# Designing a minibinder against a DUF6968 domain-containing protein

The target is a DUF6968 domain-containing protein from Alphaproteobacteria, and the binder is a 78-residue minibinder.

Target sequence: MGTLCVERDIYCRRAGAWAKGNISVYQPFQDLKFDEKGDTWRCDISIEWQDFSCRKNHYGSNGYQALELALRLVPSLIAATDDFHKRNLALYSGDVILDSASLREFFHARLIGDV

Starting design, the first baseline: GKLKIINAKINGKIEANIHVVEEDGVYNAHVIVDDAVTIIEVPEPLEGLTDDETFEEVVKIAEEVAKELAEQVEKERQ

Backbone model:
Amino acid sequence: MGTLCVERDIYCRRAGAWAKGNISVYQPFQDLKFDEKGDTWRCDISIEWQDFSCRKNHYGSNGYQALELALRLVPSLIAATDDFHKRNLALYSGDVILDSASLREFFHARLIGDV
Amino acid sequence: GKLKIINAKINGKIEANIHVVEEDGVYNAHVIVDDAVTIIEVPEPLEGLTDDETFEEVVKIAEEVAKELAEQVEKERQ
């Protein structure tokens, strides 16, 4: 939410054509909604391609933790999509198809139930 | 809304983080143990439980999942 921190491309295939999507992680901020303790940080994530959109967040005890843990969610969020399971996702246009192995290699993901 | 953050080291060496959030009657838990992740969504209060009871039950479920993930992480490290 708000200010972009980091982003990267992801590609999705539709009707034989690859189009560029985006993975965005936003700067952590102190979420006043849970302000009673004064130590609640939130990091937002947006993942988008053609007709897919996913928005998630993660809370941490400080901005560093919120960011680090939000980044760990990203590969899990990708792996949960139909496009991932149908081999319609790639890191580059038509290259390095995302599957369990490439997620582990490029995102350092540990996907539970991934056997 | 309600929020609980749990930071722990399982067996003294495996870092675990859990967040449980309730917003508008929907309960979400993110369980992160080392680099293993599980996301749990409970879209409404559990049958026979109040909102607060549901929240605490989701916390308990998340803690149990964290122990299971830690076991899997240790297995892979060997």

All structures and binding outcomes below are computed by models; none is a laboratory measurement.

## Leu3Met/Ala36Met

Is the effect of Leu3Met/Ala36Met on affinity positive, negative, or null?

Prediction: Negative. The variant is predicted to bind worse, so the baseline stays. Leu3, on the binder's first strand, touches the target's Phe34, Thr40 and Tyr59; Met3 keeps the first two but loses Tyr59. On strand 4, Met36 holds the same target neighbors as Ala36, Arg110 and Ile112, while the binder's Gln72 loses Ile112. Flexible methionine may fit Tyr59 less well than leucine, though the two substitutions are not separated.

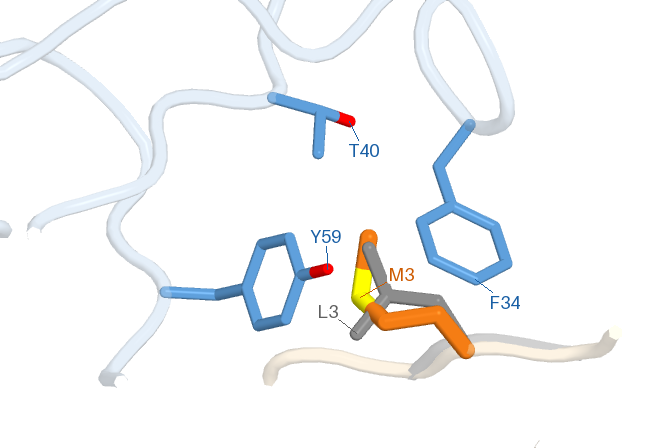
Close-up of Leu3Met with the target's Phe34, Thr40 and Tyr59; the old side chain is gray, the new one orange and the target's residues blue. These views use one predicted model apiece and draw its polar contacts as dashes; the text follows the consensus of the predictions, so the two can differ.

## Leu3Phe/His19Met/Glu23Arg/Glu76Gln

Would the Leu3Phe/His19Met/Glu23Arg/Glu76Gln variant hurt the binder's grip on the target?

Prediction: Yes, it would weaken binding by a large margin, and the baseline is unchanged. Before the change, strand residue Leu3 sits against the target's Phe34, Thr40 and Tyr59, and His19 on strand 2 touches His58 and hydrogen-bonds to the backbone of Tyr59. Glu23 pairs with the target's Lys33, and helix residue Glu76 with its Arg110. The new complex is too uncertain to read contacts from. Charge offers one likely reason: Arg23 would set a positive group against positive Lys33.

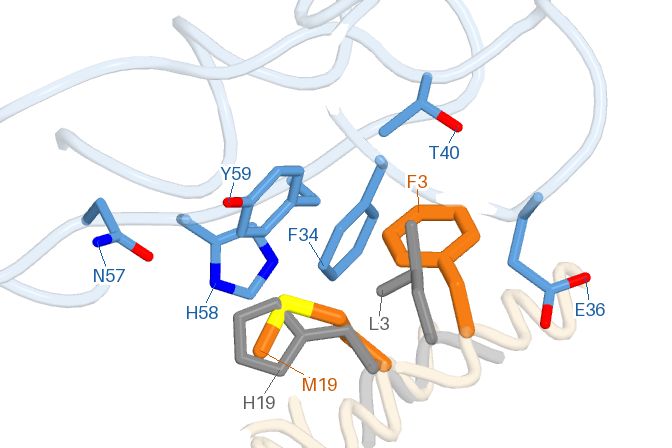
Close-up of Leu3Phe and His19Met with the target's Phe34, Glu36, Thr40, Asn57, His58 and Tyr59.

## His19Ala/Pro43Lys

Is the His19Ala/Pro43Lys variant an improvement over the running best for binding the target?

Prediction: Yes, an improvement. Both substitutions carry forward into a new baseline. On strand 2, Ala19 gives up the histidine's hydrogen bond to the backbone of the target's Tyr59 and keeps only marginal contact with His58 and Tyr59. Loop residue 43 has no steady target contact before or after. Elsewhere the binder's Asn17 loses its hydrogen bond to the target's His58, and Ala36 and Gln72 lose Ile112. The contacts therefore do not explain the predicted gain.

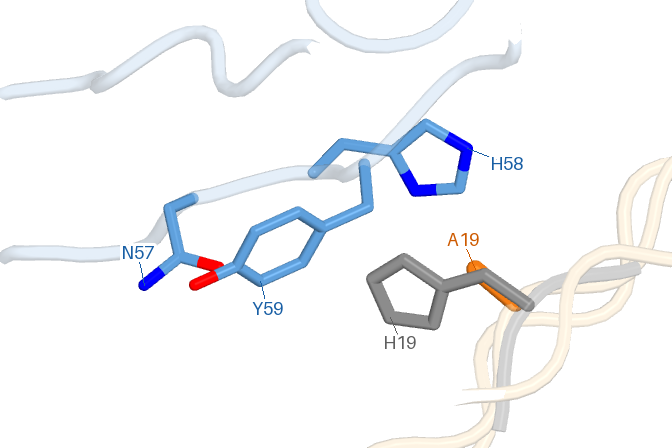
Close-up of His19Ala with the target's Asn57, His58 and Tyr59.

## Asn7Glu/Asn17Gln/His30Gln/Val37Ile

Does Asn7Glu/Asn17Gln/His30Gln/Val37Ile weaken binding?

Prediction: Yes, it does, and the predicted loss is large. The baseline stands. In it, Asn7 on strand 1 hydrogen-bonds to the target's Ser61 and Gln65, and Asn17 on strand 2 rests on Leu69. His30 on strand 3 hydrogen-bonds to His58 and also touches Leu73, while Val37 on strand 4 lies against Arg72 and Ser76. No reliable contacts can be read for the replacements. Glutamate brings a negative charge where neutral asparagine was bonded, which may be part of the problem, but four changes at once leave the cause open.

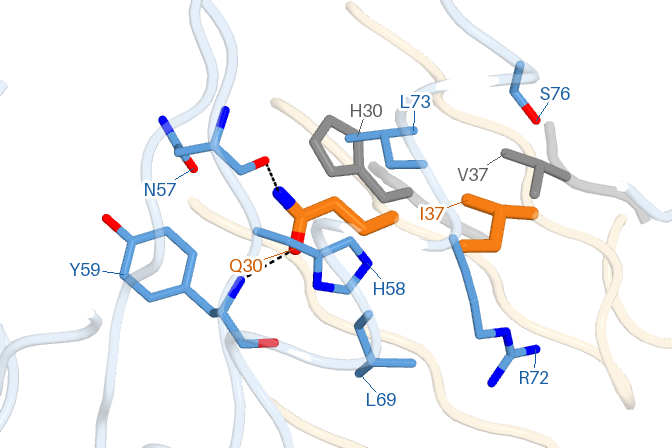
Close-up of His30Gln and Val37Ile with the target's Asn57, His58, Tyr59, Leu69, Arg72, Leu73 and Ser76.

## Leu3Val/Val21Ala/Asp51Glu/Arg77Asn

How should the Leu3Val/Val21Ala/Asp51Glu/Arg77Asn variant be ranked against the running best in binding the target?

Prediction: Above the reference. All four substitutions join the baseline. Val3 keeps all of leucine's target neighbors on strand 1: Phe34, Thr40 and Tyr59. On strand 2, Ala21 retains Tyr59 but drops Phe34. Helix residue 51 has no steady contact either way. Further along the helix, Arg77 has none, whereas Asn77 hydrogen-bonds to the target's Arg110. That new polar contact may contribute to the predicted gain, but the variant does not isolate it.

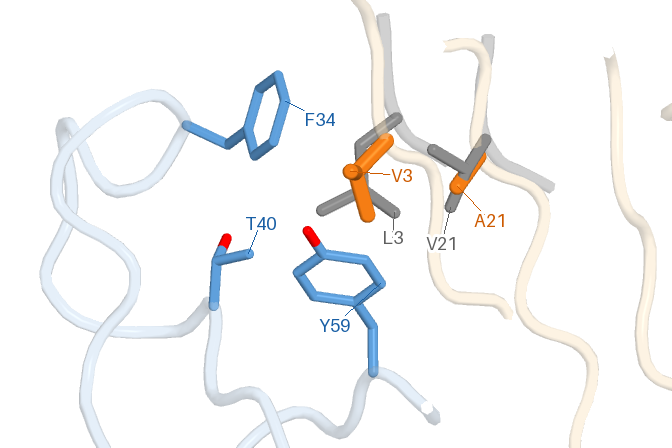
Close-up of Leu3Val and Val21Ala with the target's Phe34, Thr40 and Tyr59.

## Ala21Glu/Glu23Gln/Asp35Glu/Val73Leu

Is the effect of Ala21Glu/Glu23Gln/Asp35Glu/Val73Leu on affinity positive, negative, or null?

Prediction: Negative. Modelled binding is worse, and nothing carries forward. Glu21 still touches the target's Tyr59. Next along strand 2, Gln23 has only a marginal contact with Lys33, where Glu23 forms a salt bridge. In the loop, Glu35 keeps the backbone-to-backbone hydrogen bond with Arg110 but loses aspartate's salt bridge to it. On the helix, Leu73 touches Arg110 and Ile112 in place of valine's backbone hydrogen bond to Arg110. Weaker charge pairing with Lys33 and Arg110 is a plausible reason.

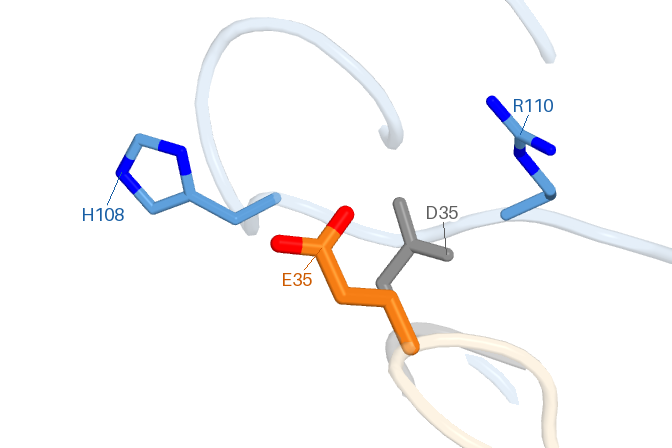
Close-up of Asp35Glu with the target's His108 and Arg110.

## Val3Arg/Glu68Pro

Would the Val3Arg/Glu68Pro variant hurt the binder's grip on the target?

Prediction: Yes, it would weaken binding, so the baseline holds. On strand 1, Arg3 forms a salt bridge with the target's Asp31 and a hydrogen bond to Tyr59, and still touches Phe34. It loses Thr40, however, and lies near the target's Arg42, another positive charge. The binder's Glu23 also loses its salt bridge with Lys33. Helix residue 68 has no steady target contact in either form. Repulsion from Arg42 may offset what Arg3 gains, though the proline could also matter.

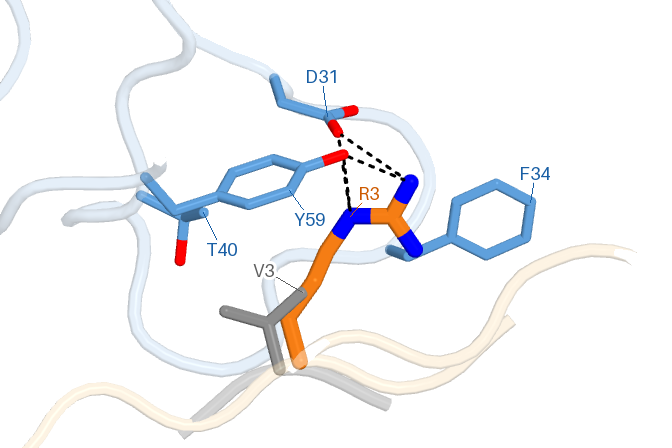
Close-up of Val3Arg with the target's Asp31, Phe34, Thr40 and Tyr59.

## Ala19His

Is the Ala19His variant an improvement over the running best for binding the target?

Prediction: No, it's a step backward. The baseline keeps Ala19. This single substitution restores the starting histidine on strand 2, which touches the target's His58 and Tyr59 and hydrogen-bonds to the backbone of Tyr59. Ala19 touches only Tyr59. Away from the site, the binder's Val73 loses its backbone hydrogen bond to Arg110. More local contact comes with weaker predicted binding, and the contacts do not say why.

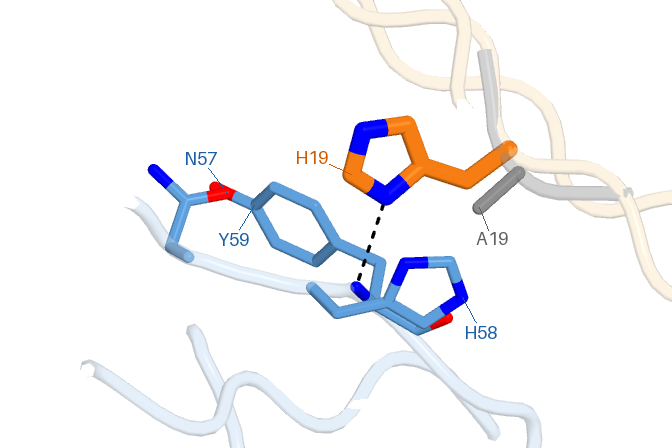
Close-up of Ala19His with the target's Asn57, His58 and Tyr59.

## Ile5Asn/Asn77Leu

Does Ile5Asn/Asn77Leu weaken binding?

Prediction: Yes, it does, with a large predicted loss. The baseline is retained. There, Ile5 in the middle of strand 1 lies against the target's Tyr59 and Gly60, and Asn77 on the helix hydrogen-bonds to Arg110. The altered complex is not settled enough to show what the new residues touch. Polarity is a likely factor: asparagine is a poor substitute for a greasy side chain beside Tyr59, and leucine cannot replace asparagine's hydrogen bond. The two effects remain unseparated.

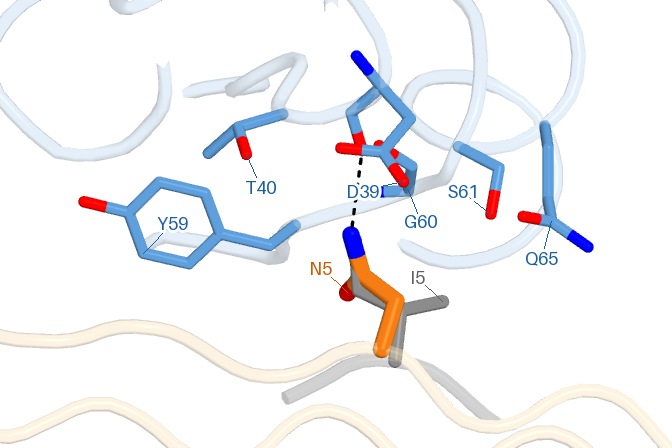
Close-up of Ile5Asn with the target's Asp39, Tyr59, Thr40, Gly60, Ser61 and Gln65.

## Asp34Glu

How should the Asp34Glu variant be ranked against the running best in binding the target?

Prediction: Above the reference. Glu34 enters the baseline. Residue 34 sits in the loop before strand 4, where the backbone of either residue hydrogen-bonds to the target's Arg72. Glu34 adds a salt bridge with Arg110 that Asp34 lacks in this baseline. Glutamate carries the same charge on a longer side chain, which may help it reach the arginine. As the only substitution, it accounts for the predicted gain.

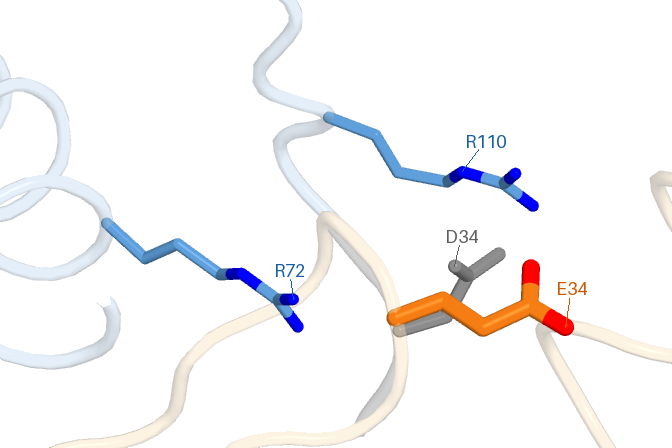
Close-up of Asp34Glu with the target's Arg72 and Arg110.

## Leu69Ala

Is the effect of Leu69Ala on affinity positive, negative, or null?

Prediction: Negative. Computed binding is worse, and Leu69 stays in the baseline. From the binder's helix, Leu69 rests against the target's Ile112; Ala69 has no steady contact there. Nearby, Gln72 also loses Ile112, Asp35 loses some of its contact with Arg110, and Asn77 loses its hydrogen bond to Arg110. Alanine is probably too small to cover Ile112.

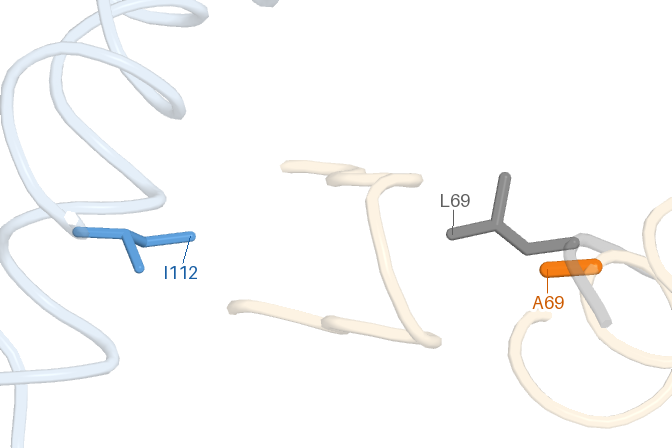
Close-up of Leu69Ala with the target's Ile112.

## Asn7Val/Glu23Asp/Glu41Gly/Gln72Glu

Would the Asn7Val/Glu23Asp/Glu41Gly/Gln72Glu variant hurt the binder's grip on the target?

Prediction: Yes, it would weaken binding substantially, and the baseline remains. On strand 1, Val7 loses asparagine's hydrogen bonds to the target's Ser61 and Gln65, keeping a faint contact with Gln65. Asp23 preserves the salt bridge with Lys33, and Glu72 still touches Ile112. Gly41 drops a marginal contact with Lys56, while the binder's Asn17 gains a hydrogen bond to Gln65. Valine's side chain cannot hydrogen-bond, a likely but unisolated reason for the loss.

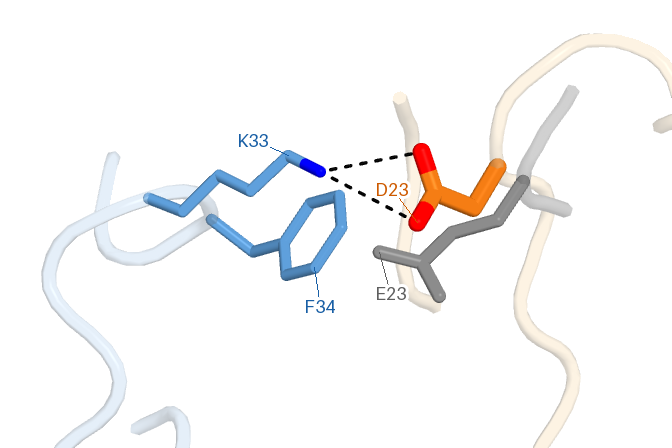
Close-up of Glu23Asp with the target's Lys33 and Phe34.

## Ile32Trp/Ala36Gln

Is the Ile32Trp/Ala36Gln variant an improvement over the running best for binding the target?

Prediction: No, it's a step backward, and a large one. The baseline does not change. On strand 3, Trp32 touches more of the target than Ile32: Arg72 and Leu73 as well as Leu69, plus a hydrogen bond to His58. On strand 4, Gln36 loses Ile112. The binder's His30 loses Leu73, and Asp35 loses both its salt bridge and its backbone hydrogen bond with Arg110. Tryptophan's bulk may disturb these neighbors, but Gln36 could share the blame.

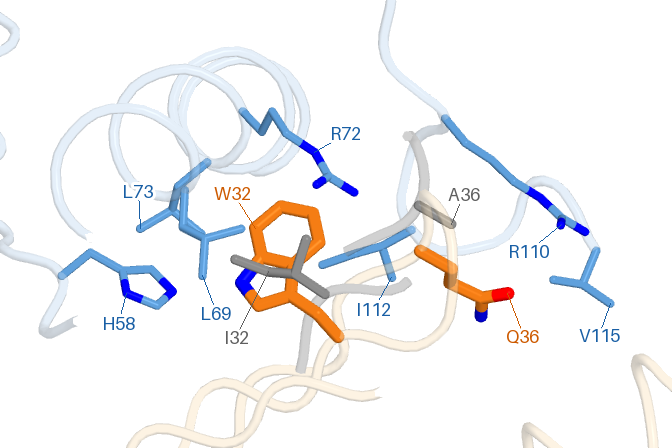
Close-up of Ile32Trp and Ala36Gln with the target's His58, Leu69, Arg72, Leu73, Arg110, Ile112 and Val115.

## Lys2Tyr/Asn7Ser/Glu34Lys/Asp35Pro

Does Lys2Tyr/Asn7Ser/Glu34Lys/Asp35Pro weaken binding?

Prediction: Yes, it does, by a large predicted margin. The baseline is kept. In it, Lys2 has only a slight contact with the target's Phe34, and Asn7 hydrogen-bonds to Ser61 and Gln65. The loop residues Glu34 and Asp35 both form salt bridges with Arg110. The model gives no dependable contacts for the replacements. Lys34 reverses the charge facing Arg110, a probable contributor among four changes.

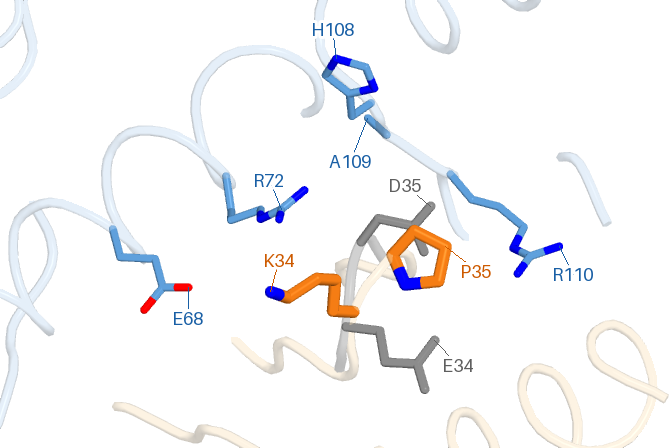
Close-up of Asp35Pro and Glu34Lys with the target's Glu68, Arg72, His108, Ala109 and Arg110.

## Ala21Phe/Glu22Phe/Glu34Asp/Ala36Leu

How should the Ala21Phe/Glu22Phe/Glu34Asp/Ala36Leu variant be ranked against the running best in binding the target?

Prediction: Below the reference. None of the four is adopted. On strand 2, Phe21 touches the target's Asn57 as well as Tyr59, and neighboring Glu23 gains contacts with Phe34, Asn57 and Tyr59. Residue 22 has no steady contact in either form. Asp34 retains the backbone hydrogen bond to Arg72 and the salt bridge with Arg110. On strand 4, Leu36 swaps Ile112 for Arg110; Gln72 also loses Ile112, and Asn77 its bond to Arg110. Less greasy contact at Ile112 may outweigh the gains on strand 2.

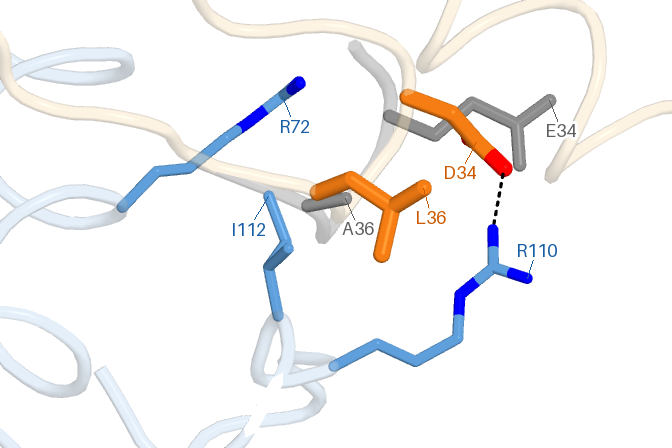
Close-up of Glu34Asp and Ala36Leu with the target's Arg72, Arg110 and Ile112.

## Gly1Met/Glu23Asp

Is the effect of Gly1Met/Glu23Asp on affinity positive, negative, or null?

Prediction: Negative. The variant is expected to bind worse, leaving the baseline intact. At the binder's start, Met1 makes firmer contact with the target's Phe34 than Gly1 does. On strand 2, Asp23 loses the salt bridge with Lys33, and Val3 loses Thr40. Aspartate is shorter than glutamate and may hold Lys33 less dependably, since it keeps that salt bridge in an earlier variant but not here.

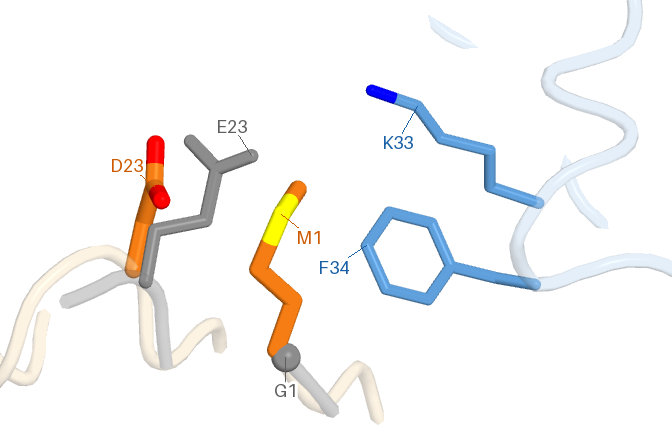
Close-up of Gly1Met and Glu23Asp with the target's Lys33 and Phe34.

## Gly1Met/Ile32Ala/Ile39Leu/Asp52Glu

Would the Gly1Met/Ile32Ala/Ile39Leu/Asp52Glu variant hurt the binder's grip on the target?

Prediction: Yes, it would weaken binding greatly, and the baseline stands. Met1 gains contact with the target's Phe34 and Tyr59, and on strand 4 Leu39 keeps Leu73 and adds Ser76. On strand 3, though, Ala32 leaves only a trace of isoleucine's contact with Leu69. The binder's His30 loses its hydrogen bond to His58, Val3 loses Thr40, and Ala19 loses Tyr59. Helix residue 52 has no steady contact either way. Alanine is probably too small to fill the space at Leu69, though other changes may add to the loss.

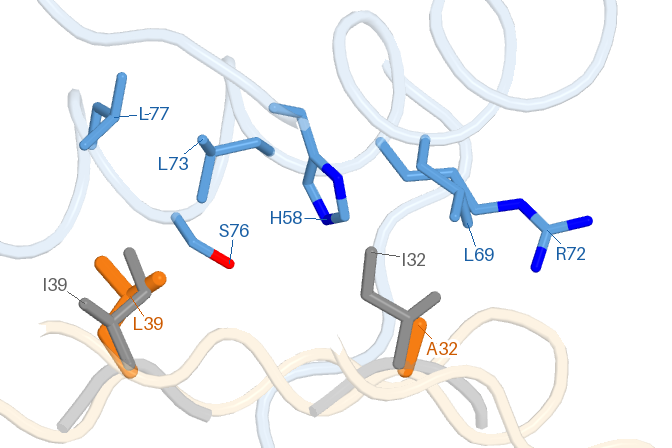
Close-up of Ile39Leu and Ile32Ala with the target's His58, Leu69, Arg72, Leu73, Ser76 and Leu77.

## The best design overall

The best design is the baseline set by Asp34Glu. It also carries Leu3Val, His19Ala, Val21Ala, Pro43Lys, Asp51Glu and Arg77Asn, and it is predicted to bind far better than the starting design.

Final design: GKVKIINAKINGKIEANIAVAEEDGVYNAHVIVEDAVTIIEVKEPLEGLTEDETFEEVVKIAEEVAKELAEQVEKENQ

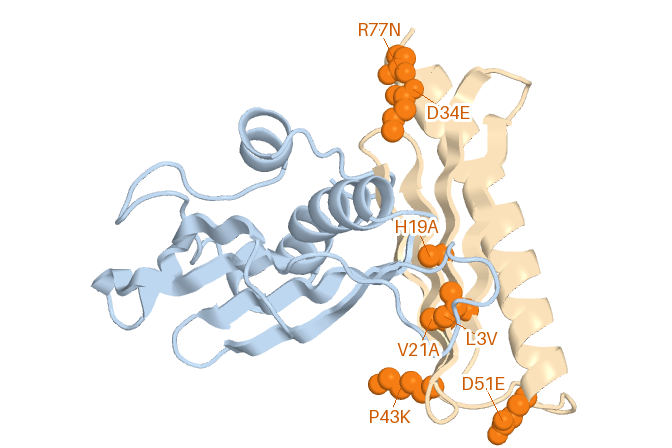
The whole final complex, with the target pale blue, the binder pale orange and the side chains that differ from the start shown as orange spheres.

## What this target wants from a binder

The predictions favor a compact, greasy strand surface against the target's Tyr59, Leu69 and Leu73. Val3, Ile5, Ile32 and Ile39 supply it. At position 32, both a much larger and a much smaller side chain appear in variants with large predicted losses. Small residues suit strand 2: Ala19 is favored over histidine in a direct test, while Ala21 sits in the best design and its larger replacements appear only in weaker combinations.

Acidic side chains belong opposite the target's positive charges. Glu34 and Asp35 face Arg110, with direct support for Glu34 over aspartate, and Glu23 faces Lys33. Neutral or positive replacements at these positions occur only in losing variants, always alongside other changes.

Polar contacts matter too. Asn7 bonds to Ser61 and Gln65, His30 to His58 and Asn77 to Arg110, and every variant that replaces one of these is predicted to be much weaker, though none tests the residue alone. At Ile112, Leu69 has direct support over alanine, and small Ala36 appears safer than methionine, glutamine or leucine.

The predictions advise against reversing charge near Lys33 or Arg110, placing polar groups among the greasy strand residues, and counting contacts as proof of better binding: Ala19His adds contacts and still ranks lower.